# Edits to a minibinder against Caenorhabditis ribonuclease H

The target is a Caenorhabditis ribonuclease H, or a domain of it, from a family of enzymes that cleave the RNA of RNA–DNA hybrids. Its site for the 91-residue helical binder consists mostly of loops, bordered by helix and strand.

Target sequence: MSNSKHAVINIDGACINQGLSNAKAGYGVHWGENHQNNLSGRVVGDQDNNRGELTGANQALKQVNTTYYPIDFHLESVKPQAASQGYTHVTLRSDSTYVRDAIAGASGFQSASPANRDLMQSIHDLSKGGRMTVHYEHVSGHSGDAGNDAAHRLATEGAKK

Starting binder: DEFFRNLSAEERERYVEEGYAAMKARVAEFGGDPEDALTPEELRKIVGPPGTTLEEVAKRFKERFDEAPPSERHIVQHEFNGFMDVVVKSQ

Predicted structure:
Amino acid sequence: MSNSKHAVINIDGACINQGLSNAKAGYGVHWGENHQNNLSGRVVGDQDNNRGELTGANQALKQVNTTYYPIDFHLESVKPQAASQGYTHVTLRSDSTYVRDAIAGASGFQSASPANRDLMQSIHDLSKGGRMTVHYEHVSGHSGDAGNDAAHRLATEGAKK
Amino acid sequence: DEFFRNLSAEERERYVEEGYAAMKARVAEFGGDPEDALTPEELRKIVGPPGTTLEEVAKRFKERFDEAPPSERHIVQHEFNGFMDVVVKSQ
Repeated sequence: MSNSKHAVINIDGACINQGLSNAKAGYGVHWGENHQNNLSGRVVGDQDNNRGELTGANQALKQVNTTYYPIDFHLESVKPQAASQGYTHVTLRSDSTYVRDAIAGASGFQSASPANRDLMQSIHDLSKGGRMTVHYEHVSGHSGDAGNDAAHRLATEGAKK
Repeated sequence: DEFFRNLSAEERERYVEEGYAAMKARVAEFGGDPEDALTPEELRKIVGPPGTTLEEVAKRFKERFDEAPPSERHIVQHEFNGFMDVVVKSQ
């Protein structure tokens, strides 16, 4: 029986002028209030809300899968080796069925537009290629959920960058 | 560590160039501003002249980490990760 370490991360996308030629999409990743890992940024590629949510999910999975070298280890007595952060479980909280489908694998690739297959493939690979279990938790948008609201604010700020 | 100590000046410059690129990539990928990462000149000073050991380089990164405000320490960690990726890959 191994020790568990669980991250619960809220994801949202936003798109200003969606459907118009001047659309600007952003993404938000919320780990917690004032958390150093929180992200707010612009979507690369097609500018729409769905791609924002996929971008956020992809970035969150990259963050939890990142390795690090202990900055204070003694190199002469130990060969340098990258270490995992030790997460065993990650829950991505989102209202995006595309995020759900990418994590699950099978139906996500068939249902994605050609423009979003890159992100869905990346999310799938990160969900199945890591040493941790990735969960999806549905959260309805505009439900008053604090974590979802915070992720939405980050996504809206990201779209304006 | 003897491997890194014995690098020529030219080989050390290659580590500076590749390390800088790897640092920027790690910082930018995780939402940081690449301009907050070490410059090549700053990295060159950390890497040092021939004879500088990898342990000395790691110590200099640790000092940078300890001197950074808590809110910025993750940037220094990403910088160190990028540099060490290059070092480990080259071995």

One target loop runs from Thr66 to Pro80 and includes Tyr68, Tyr69, Ile71, Phe73 and Leu75; another carries Gln36 and Asn37. All structures and binding outcomes here come from a predictive model, and none from an assay. Edits are always to the binder, and each mutant is made from and compared with the working design, the best so far.

## 1. Phe65→Leu/His74→Asn

Phe65, in helix 4, rests against target Ile71, while His74, in helix 5, only grazes target Gln36. The mutant is predicted to bind better and becomes the working design. Leu65 keeps the hydrophobic contact with Ile71, and Asn74 settles against Gln36. A compact amide may suit this polar loop better than a ring, though either edit could be responsible.

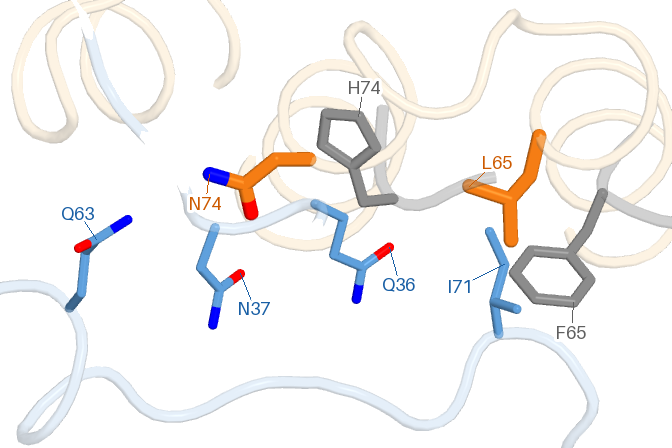
His74→Asn and Phe65→Leu with target Gln36, Asn37, Gln63 and Ile71; in close-ups, old side chains are gray, new ones orange and target residues blue. Only one of the repeated predictions is pictured each time, with dashes for its possible hydrogen bonds; the text goes by what most predictions agree on, which may be fewer bonds.

## 2. Pro40→Leu/Gln77→Arg

Pro40, in helix 3, has no steady target contact; Gln77, in helix 5, hydrogen-bonds to the backbone of target Tyr69. The result is a predicted loss. Leu40 stays off the interface, and Arg77 gives up the bond while only brushing target Gln36. Binder Glu29 gains a salt bridge to target Lys62, but binder Asn81 no longer lies against Tyr69. Weaker contact with that tyrosine, or a structural effect of removing the proline, could be the cost.

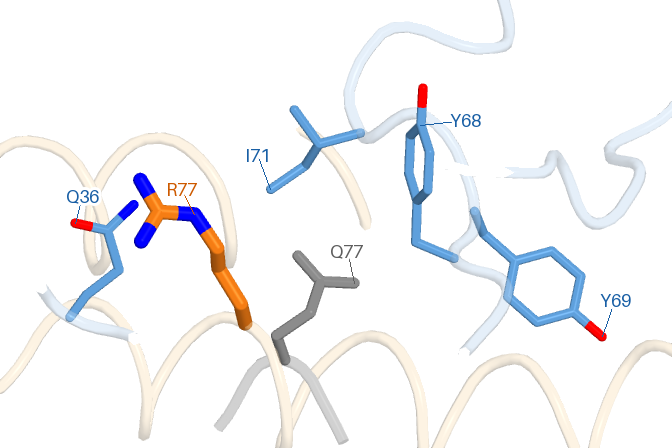
Gln77→Arg with target Gln36, Tyr68, Tyr69 and Ile71.

## 3. Arg26→Glu/Gly82→Ala

Arg26, in helix 2, hydrogen-bonds to target Thr66 and the backbone of Thr67. Gly82, in helix 5, makes no lasting target contact. By the model, this mutant is far less likely to bind, and it cannot be placed with confidence. Glutamate reverses the charge and cannot donate arginine's hydrogen bonds, a plausible cause, although the added methyl at 82 may also interfere.

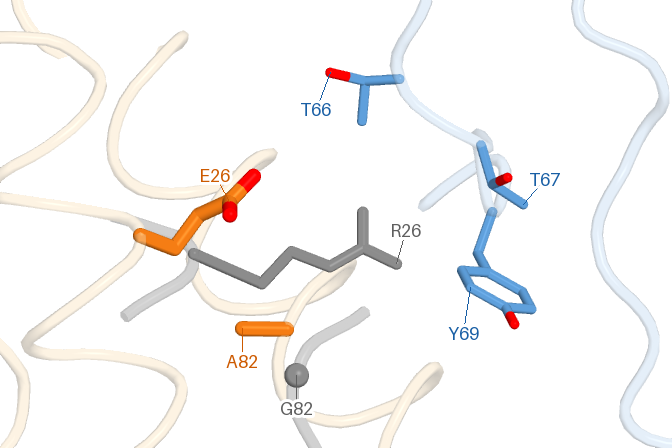
Arg26→Glu and Gly82→Ala with target Thr66, Thr67 and Tyr69.

## 4. Ala9→Pro/Gln77→Arg

Ala9, in helix 2, is off the interface, and Gln77 bonds to the backbone of target Tyr69. This pair comes out ahead in the prediction, and both edits are kept. Pro9 makes no steady contact, but Arg77 now hydrogen-bonds to target Gln36, and binder Asn74 bonds to that residue's backbone. Engaging both parts of Gln36 may secure the loop. Since mutant 2 also carries Arg77, the accompanying edit evidently matters.

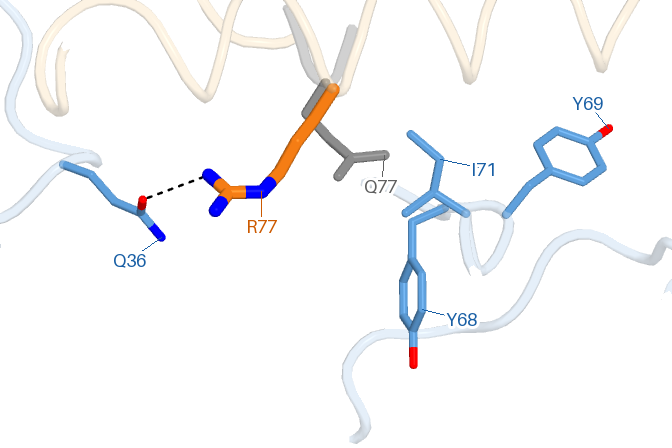
Gln77→Arg with target Gln36, Tyr68, Tyr69 and Ile71.

## 5. Asn81→Gly/Asp85→Trp

In helix 5, Asn81 lies against target Tyr68 and Tyr69 and bonds to the Tyr69 backbone, while Asp85 hydrogen-bonds to the same tyrosine. A large predicted loss follows, with no reliable binding arrangement. Glycine removes a side chain and tends to destabilize helices, and tryptophan replaces a small acceptor with a bulky ring. Together they probably dismantle the polar hold on Tyr69.

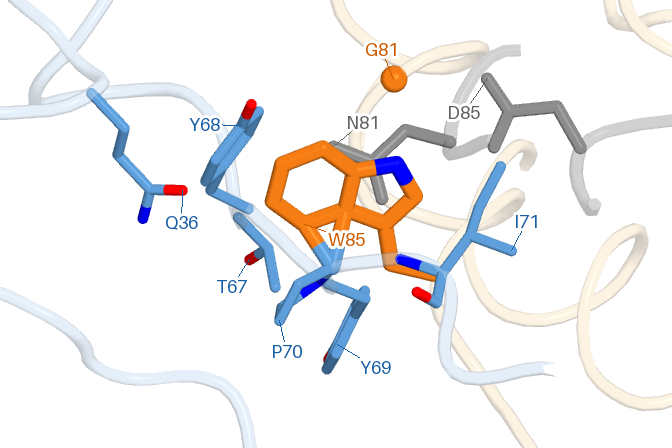
Asn81→Gly and Asp85→Trp with target Thr67, Tyr68, Tyr69 and Pro70.

## 6. Ala25→Lys/Lys45→Ala

Neither Ala25, in helix 2, nor Lys45, in helix 3, steadily touches the target. The mutant is predicted to bind more weakly. Both replacements remain off the interface. Elsewhere, binder Leu54 gains target Phe73, while binder Phe30 and Val88 lose target Thr66 and Pro80, respectively. The effect seems indirect, and the contacts do not reveal its cause.

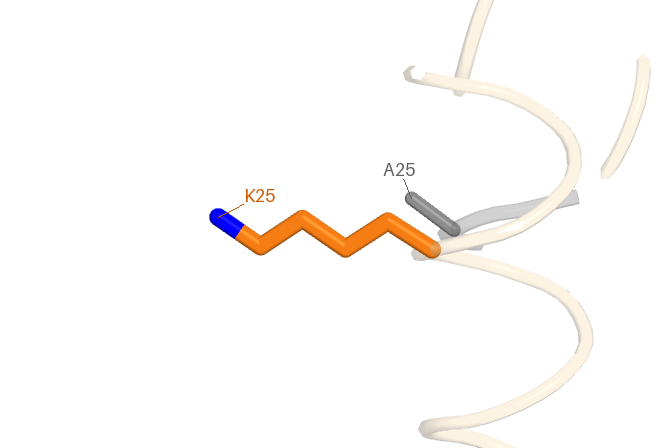
Ala25→Lys, with no target residue close enough to draw.

## 7. Asn74→Gln/Arg77→Gln

Asn74 sits against target Gln36 and hydrogen-bonds to its backbone and to target Asn37; Arg77 also bonds to Gln36. The mutant falls far behind in the prediction. Gln74, one methylene longer, keeps the Asn37 bond but loses the backbone bond. Gln77 returns to the backbone of target Tyr69 and touches Tyr68. Both hydrogen bonds to Gln36 are thus gone, which likely contributes to the decline.

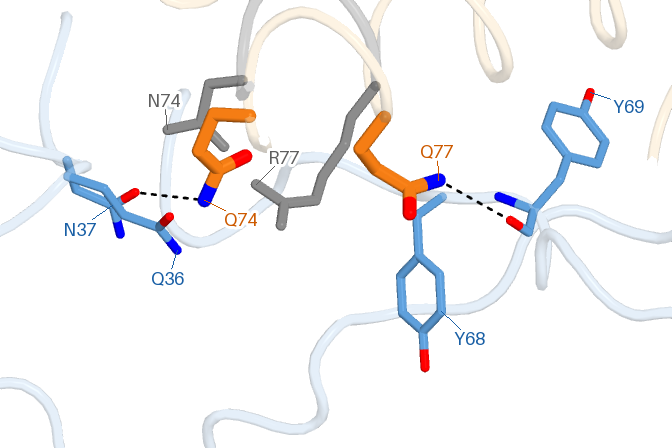
Asn74→Gln and Arg77→Gln with target Gln36, Asn37, Tyr68 and Tyr69.

## 8. Gly31→Arg/Phe80→Asp

Gly31, in a loop, skims target Tyr27, Leu39 and Gln59. Phe80, in helix 5, nestles against target Tyr69 and Ile71. Predicted binding is much worse, and the model settles on no trustworthy complex. Aspartate would put a charge against a hydrophobic surface, and arginine may crowd the space that glycine leaves. Either could be enough.

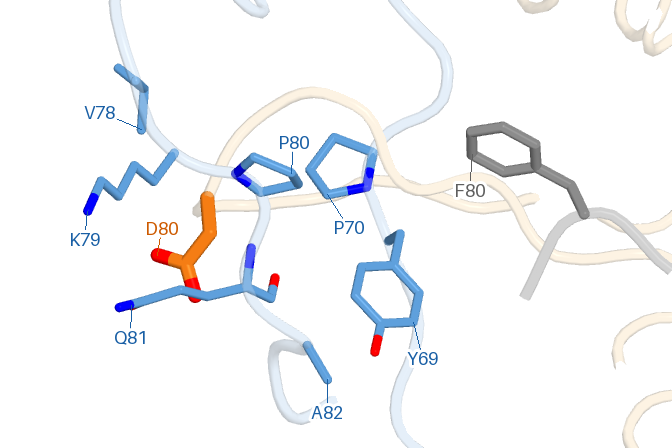
Phe80→Asp, superimposed on the earlier design's pose, with target Tyr69, Pro70, Lys79 and Pro80.

## 9. Leu54→Phe/Phe80→Arg

Leu54, in helix 4, contacts target Leu75, and Phe80 covers target Tyr69 and Ile71. This mutant is much less likely to bind, by the model, and its placement is uncertain. Both charges have now fared badly at 80, suggesting that the position needs a hydrophobic side chain, although the larger ring at 54 may add to the penalty.

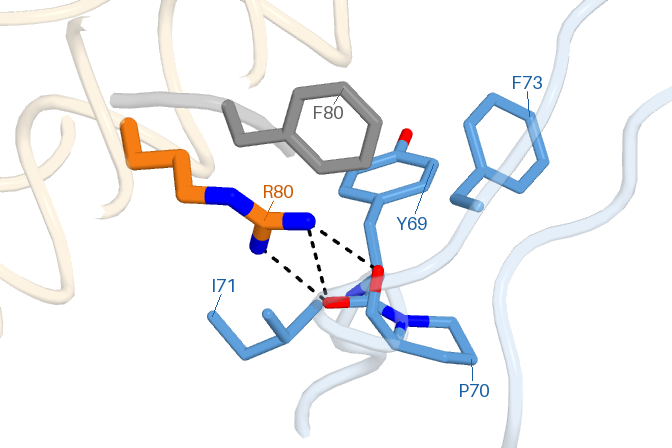
Phe80→Arg with target Tyr69, Pro70, Ile71 and Phe73.

## 10. Ala25→Lys/Gly32→Leu/Pro70→Leu/Val76→Ile

Ala25 is in helix 2, Gly32 in a loop, and Pro70 and Val76 in helix 5; none has a steady target contact. The combination is predicted to bind more tightly, and all four edits are carried forward. Leu32 lightly touches target Leu39, and Leu70 brushes target Asn34 and Gln36, while Lys25 and Ile76 stay clear. Binder Asp1 and Leu54 gain target Leu75 and Phe73, respectively. Added contact at the rim or a better-formed helix 5 might help, but no single edit can be credited.

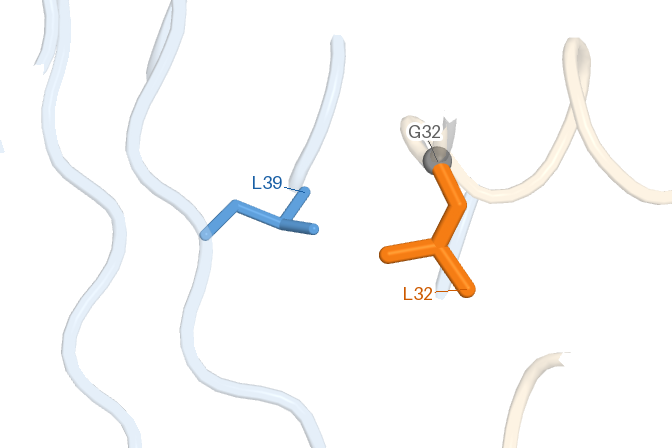
Gly32→Leu with target Leu39.

## 11. Ala37→Ile/Pro40→Leu

Ala37, in a loop, and Pro40, in helix 3, both lie outside the interface. The mutant is predicted to bind worse. Neither new side chain reaches the target steadily, and binder His78 loses its contact with target Thr66. The larger hydrophobic groups may disturb the binder's shape, but the contacts offer little explanation.

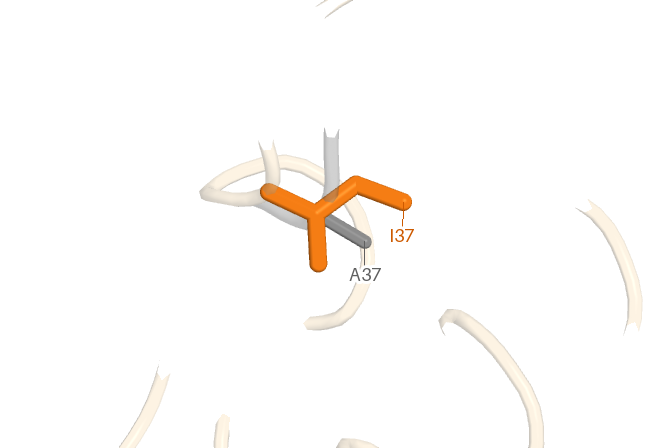
Ala37→Ile, with no target residue within drawing range.

## 12. Pro40→Leu/Lys45→Ala

Pro40 and Lys45 are both in helix 3, without lasting target contacts. The predicted loss is large. The replacements also stay off the target, yet binder Arg26 loses a hydrogen bond to target Thr67, binder Asn74 loses its bond to target Asn37, and binder Phe30 trades Asn37 for target Lys62. Every mutant containing either edit has fallen behind, so helix 3 may help position the binding surface.

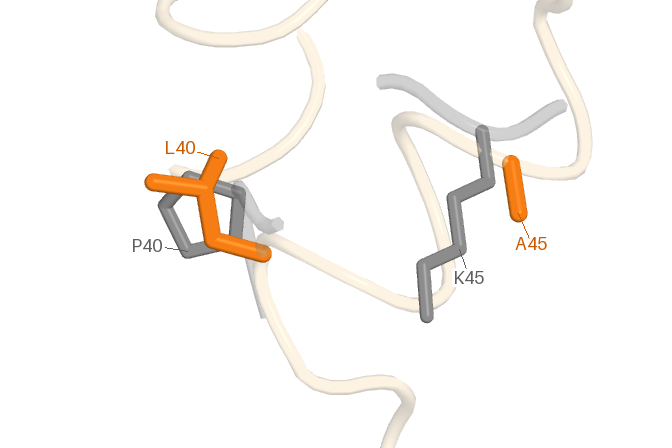
Pro40→Leu and Lys45→Ala, with no target residue near enough to show.

## 13. Arg26→Leu/Gly31→Gln

Arg26 hydrogen-bonds to target Thr67, including its backbone, and Gly31 passes lightly by target Tyr27, Leu39 and Gln59. The mutant is predicted to bind far more weakly. Leu26 makes no steady contact, while Gln31 leans against Tyr27. Binder Phe30 leaves target Asn37 and Thr66 for target Lys62. Helix 2 appears to shift, perhaps because leucine cannot tether it to Thr67 or because glutamine needs more room.

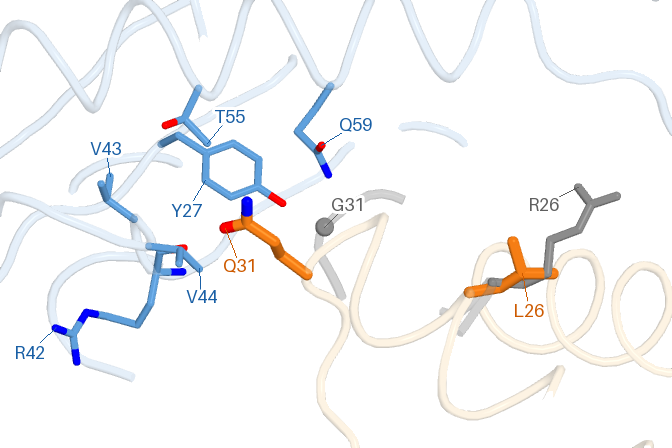
Gly31→Gln and Arg26→Leu, with the old binder laid onto the new pose, near target Tyr27, Arg42, Thr55 and Gln59.

## 14. Arg26→Met/Arg77→Lys

Arg26 bonds to target Thr67, and Arg77 to target Gln36. The pair comes out well behind in the prediction. Met26 has no steady partner, and Lys77 lies against target Tyr68 instead of bonding to Gln36. Binder Asn74 also loses its bonds to target Gln36 and Asn37. Methionine offers length and lysine charge, but neither has the forked, hydrogen-bonding guanidinium group that these loops seem to favor.

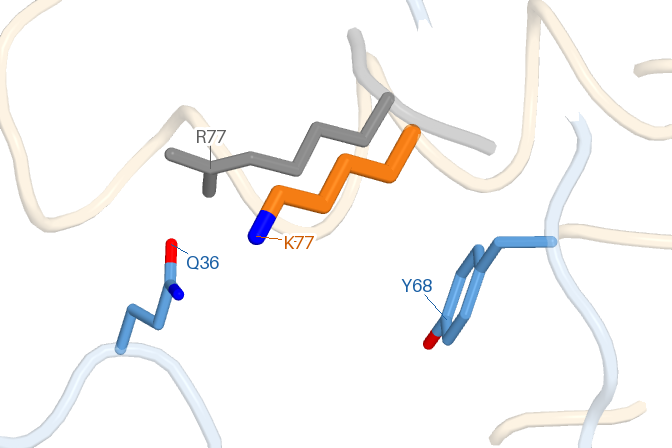
Arg77→Lys with target Gln36 and Tyr68.

## 15. Asn74→Arg/Met84→Tyr

Asn74 hydrogen-bonds to the target's Gln36 backbone and Asn37. Met84, also in helix 5, fits against target Tyr69, Phe73 and Pro80. The model finds binding far less likely and gives no dependable arrangement. Arginine may be too long at 74, as glutamine may have been, and a rigid, polar-tipped tyrosine may fit poorly where flexible methionine sits.

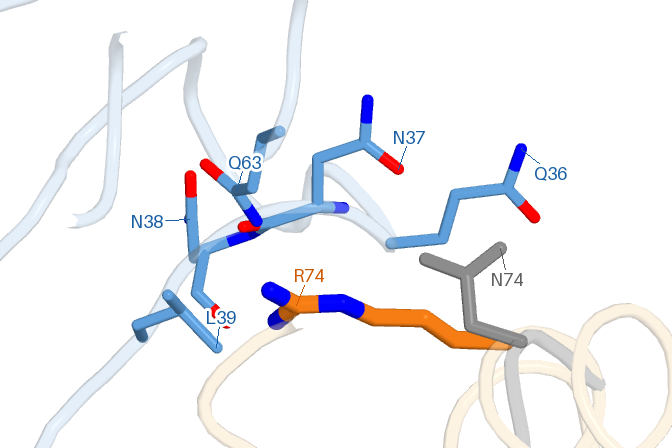
Asn74→Arg, superimposed on the earlier design's pose, with target Gln36, Asn37, Leu39 and Gln63.

## 16. Asp1→Glu/Arg26→Lys/Ala58→Val/Val88→Ile

Terminal Asp1 touches target Leu75, and Arg26 bonds to target Thr67. Ala58, in helix 4, meets target Phe73, and Val88, in helix 5, meets target Tyr69. Although the edits are conservative, predicted binding is much weaker. Glu1 only grazes Leu75, and Lys26 loses the Thr67 bonds. Val58 adds target Ile71 and Ile88 adds target Lys79 and Pro80, but binder Leu54 and Phe61 lose Phe73 and Ile71, respectively. Positive charge alone seems insufficient at 26, and the added bulk may displace neighboring contacts.

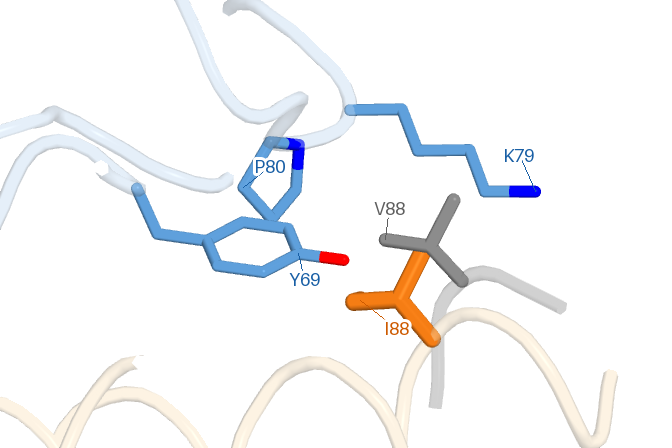
Val88→Ile with target Tyr69, Lys79 and Pro80.

## The final design and what the target favors

The best design overall is mutant 10, which also carries the edits of mutants 1 and 4. It is predicted to bind far better than the starting binder, with a confidently modelled interface.

Final binder: DEFFRNLSPEERERYVEEGYAAMKKRVAEFGLDPEDALTPEELRKIVGPPGTTLEEVAKRFKERLDEAPLSERNIIRHEFNGFMDVVVKSQ

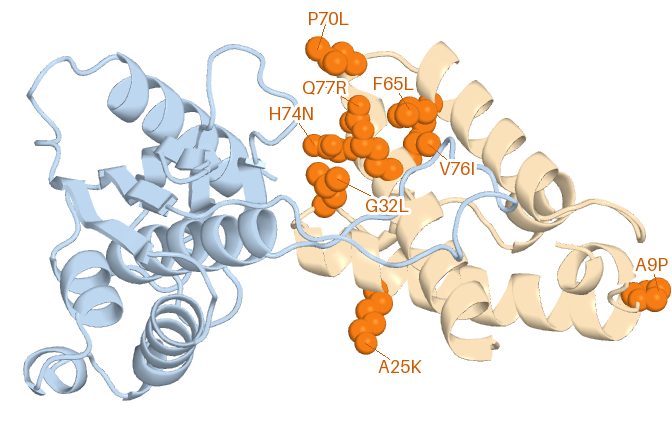
The final complex, with the target pale blue, the binder pale orange and side chains that differ from the start as orange spheres.

The predictions favor a hydrophobic surface against the target's long loop. Binder Phe80 and Met84 cover target Tyr69 and Phe73, with Val88 also on Tyr69. Binder Phe61 joins Phe80 at target Ile71, and binder Leu54 and Ala58 meet Phe73, with Leu54 also reaching target Leu75.

Around this surface, the predictions favor polar side chains of particular reach. These are arginine at binder position 26 for target Thr67, asparagine at 74 and arginine at 77 for the target's Gln36–Asn37 loop, and binder Asn81 and Asp85 for target Tyr69.

They argue against charge at binder position 80, longer side chains at 74, large ones at 31, and any tested replacement of Arg26, even lysine. Binder Pro40 and Lys45 also appear worth keeping despite lying off the interface. Because every mutant combines edits, these preferences remain inferences, best supported where different mutants point the same way.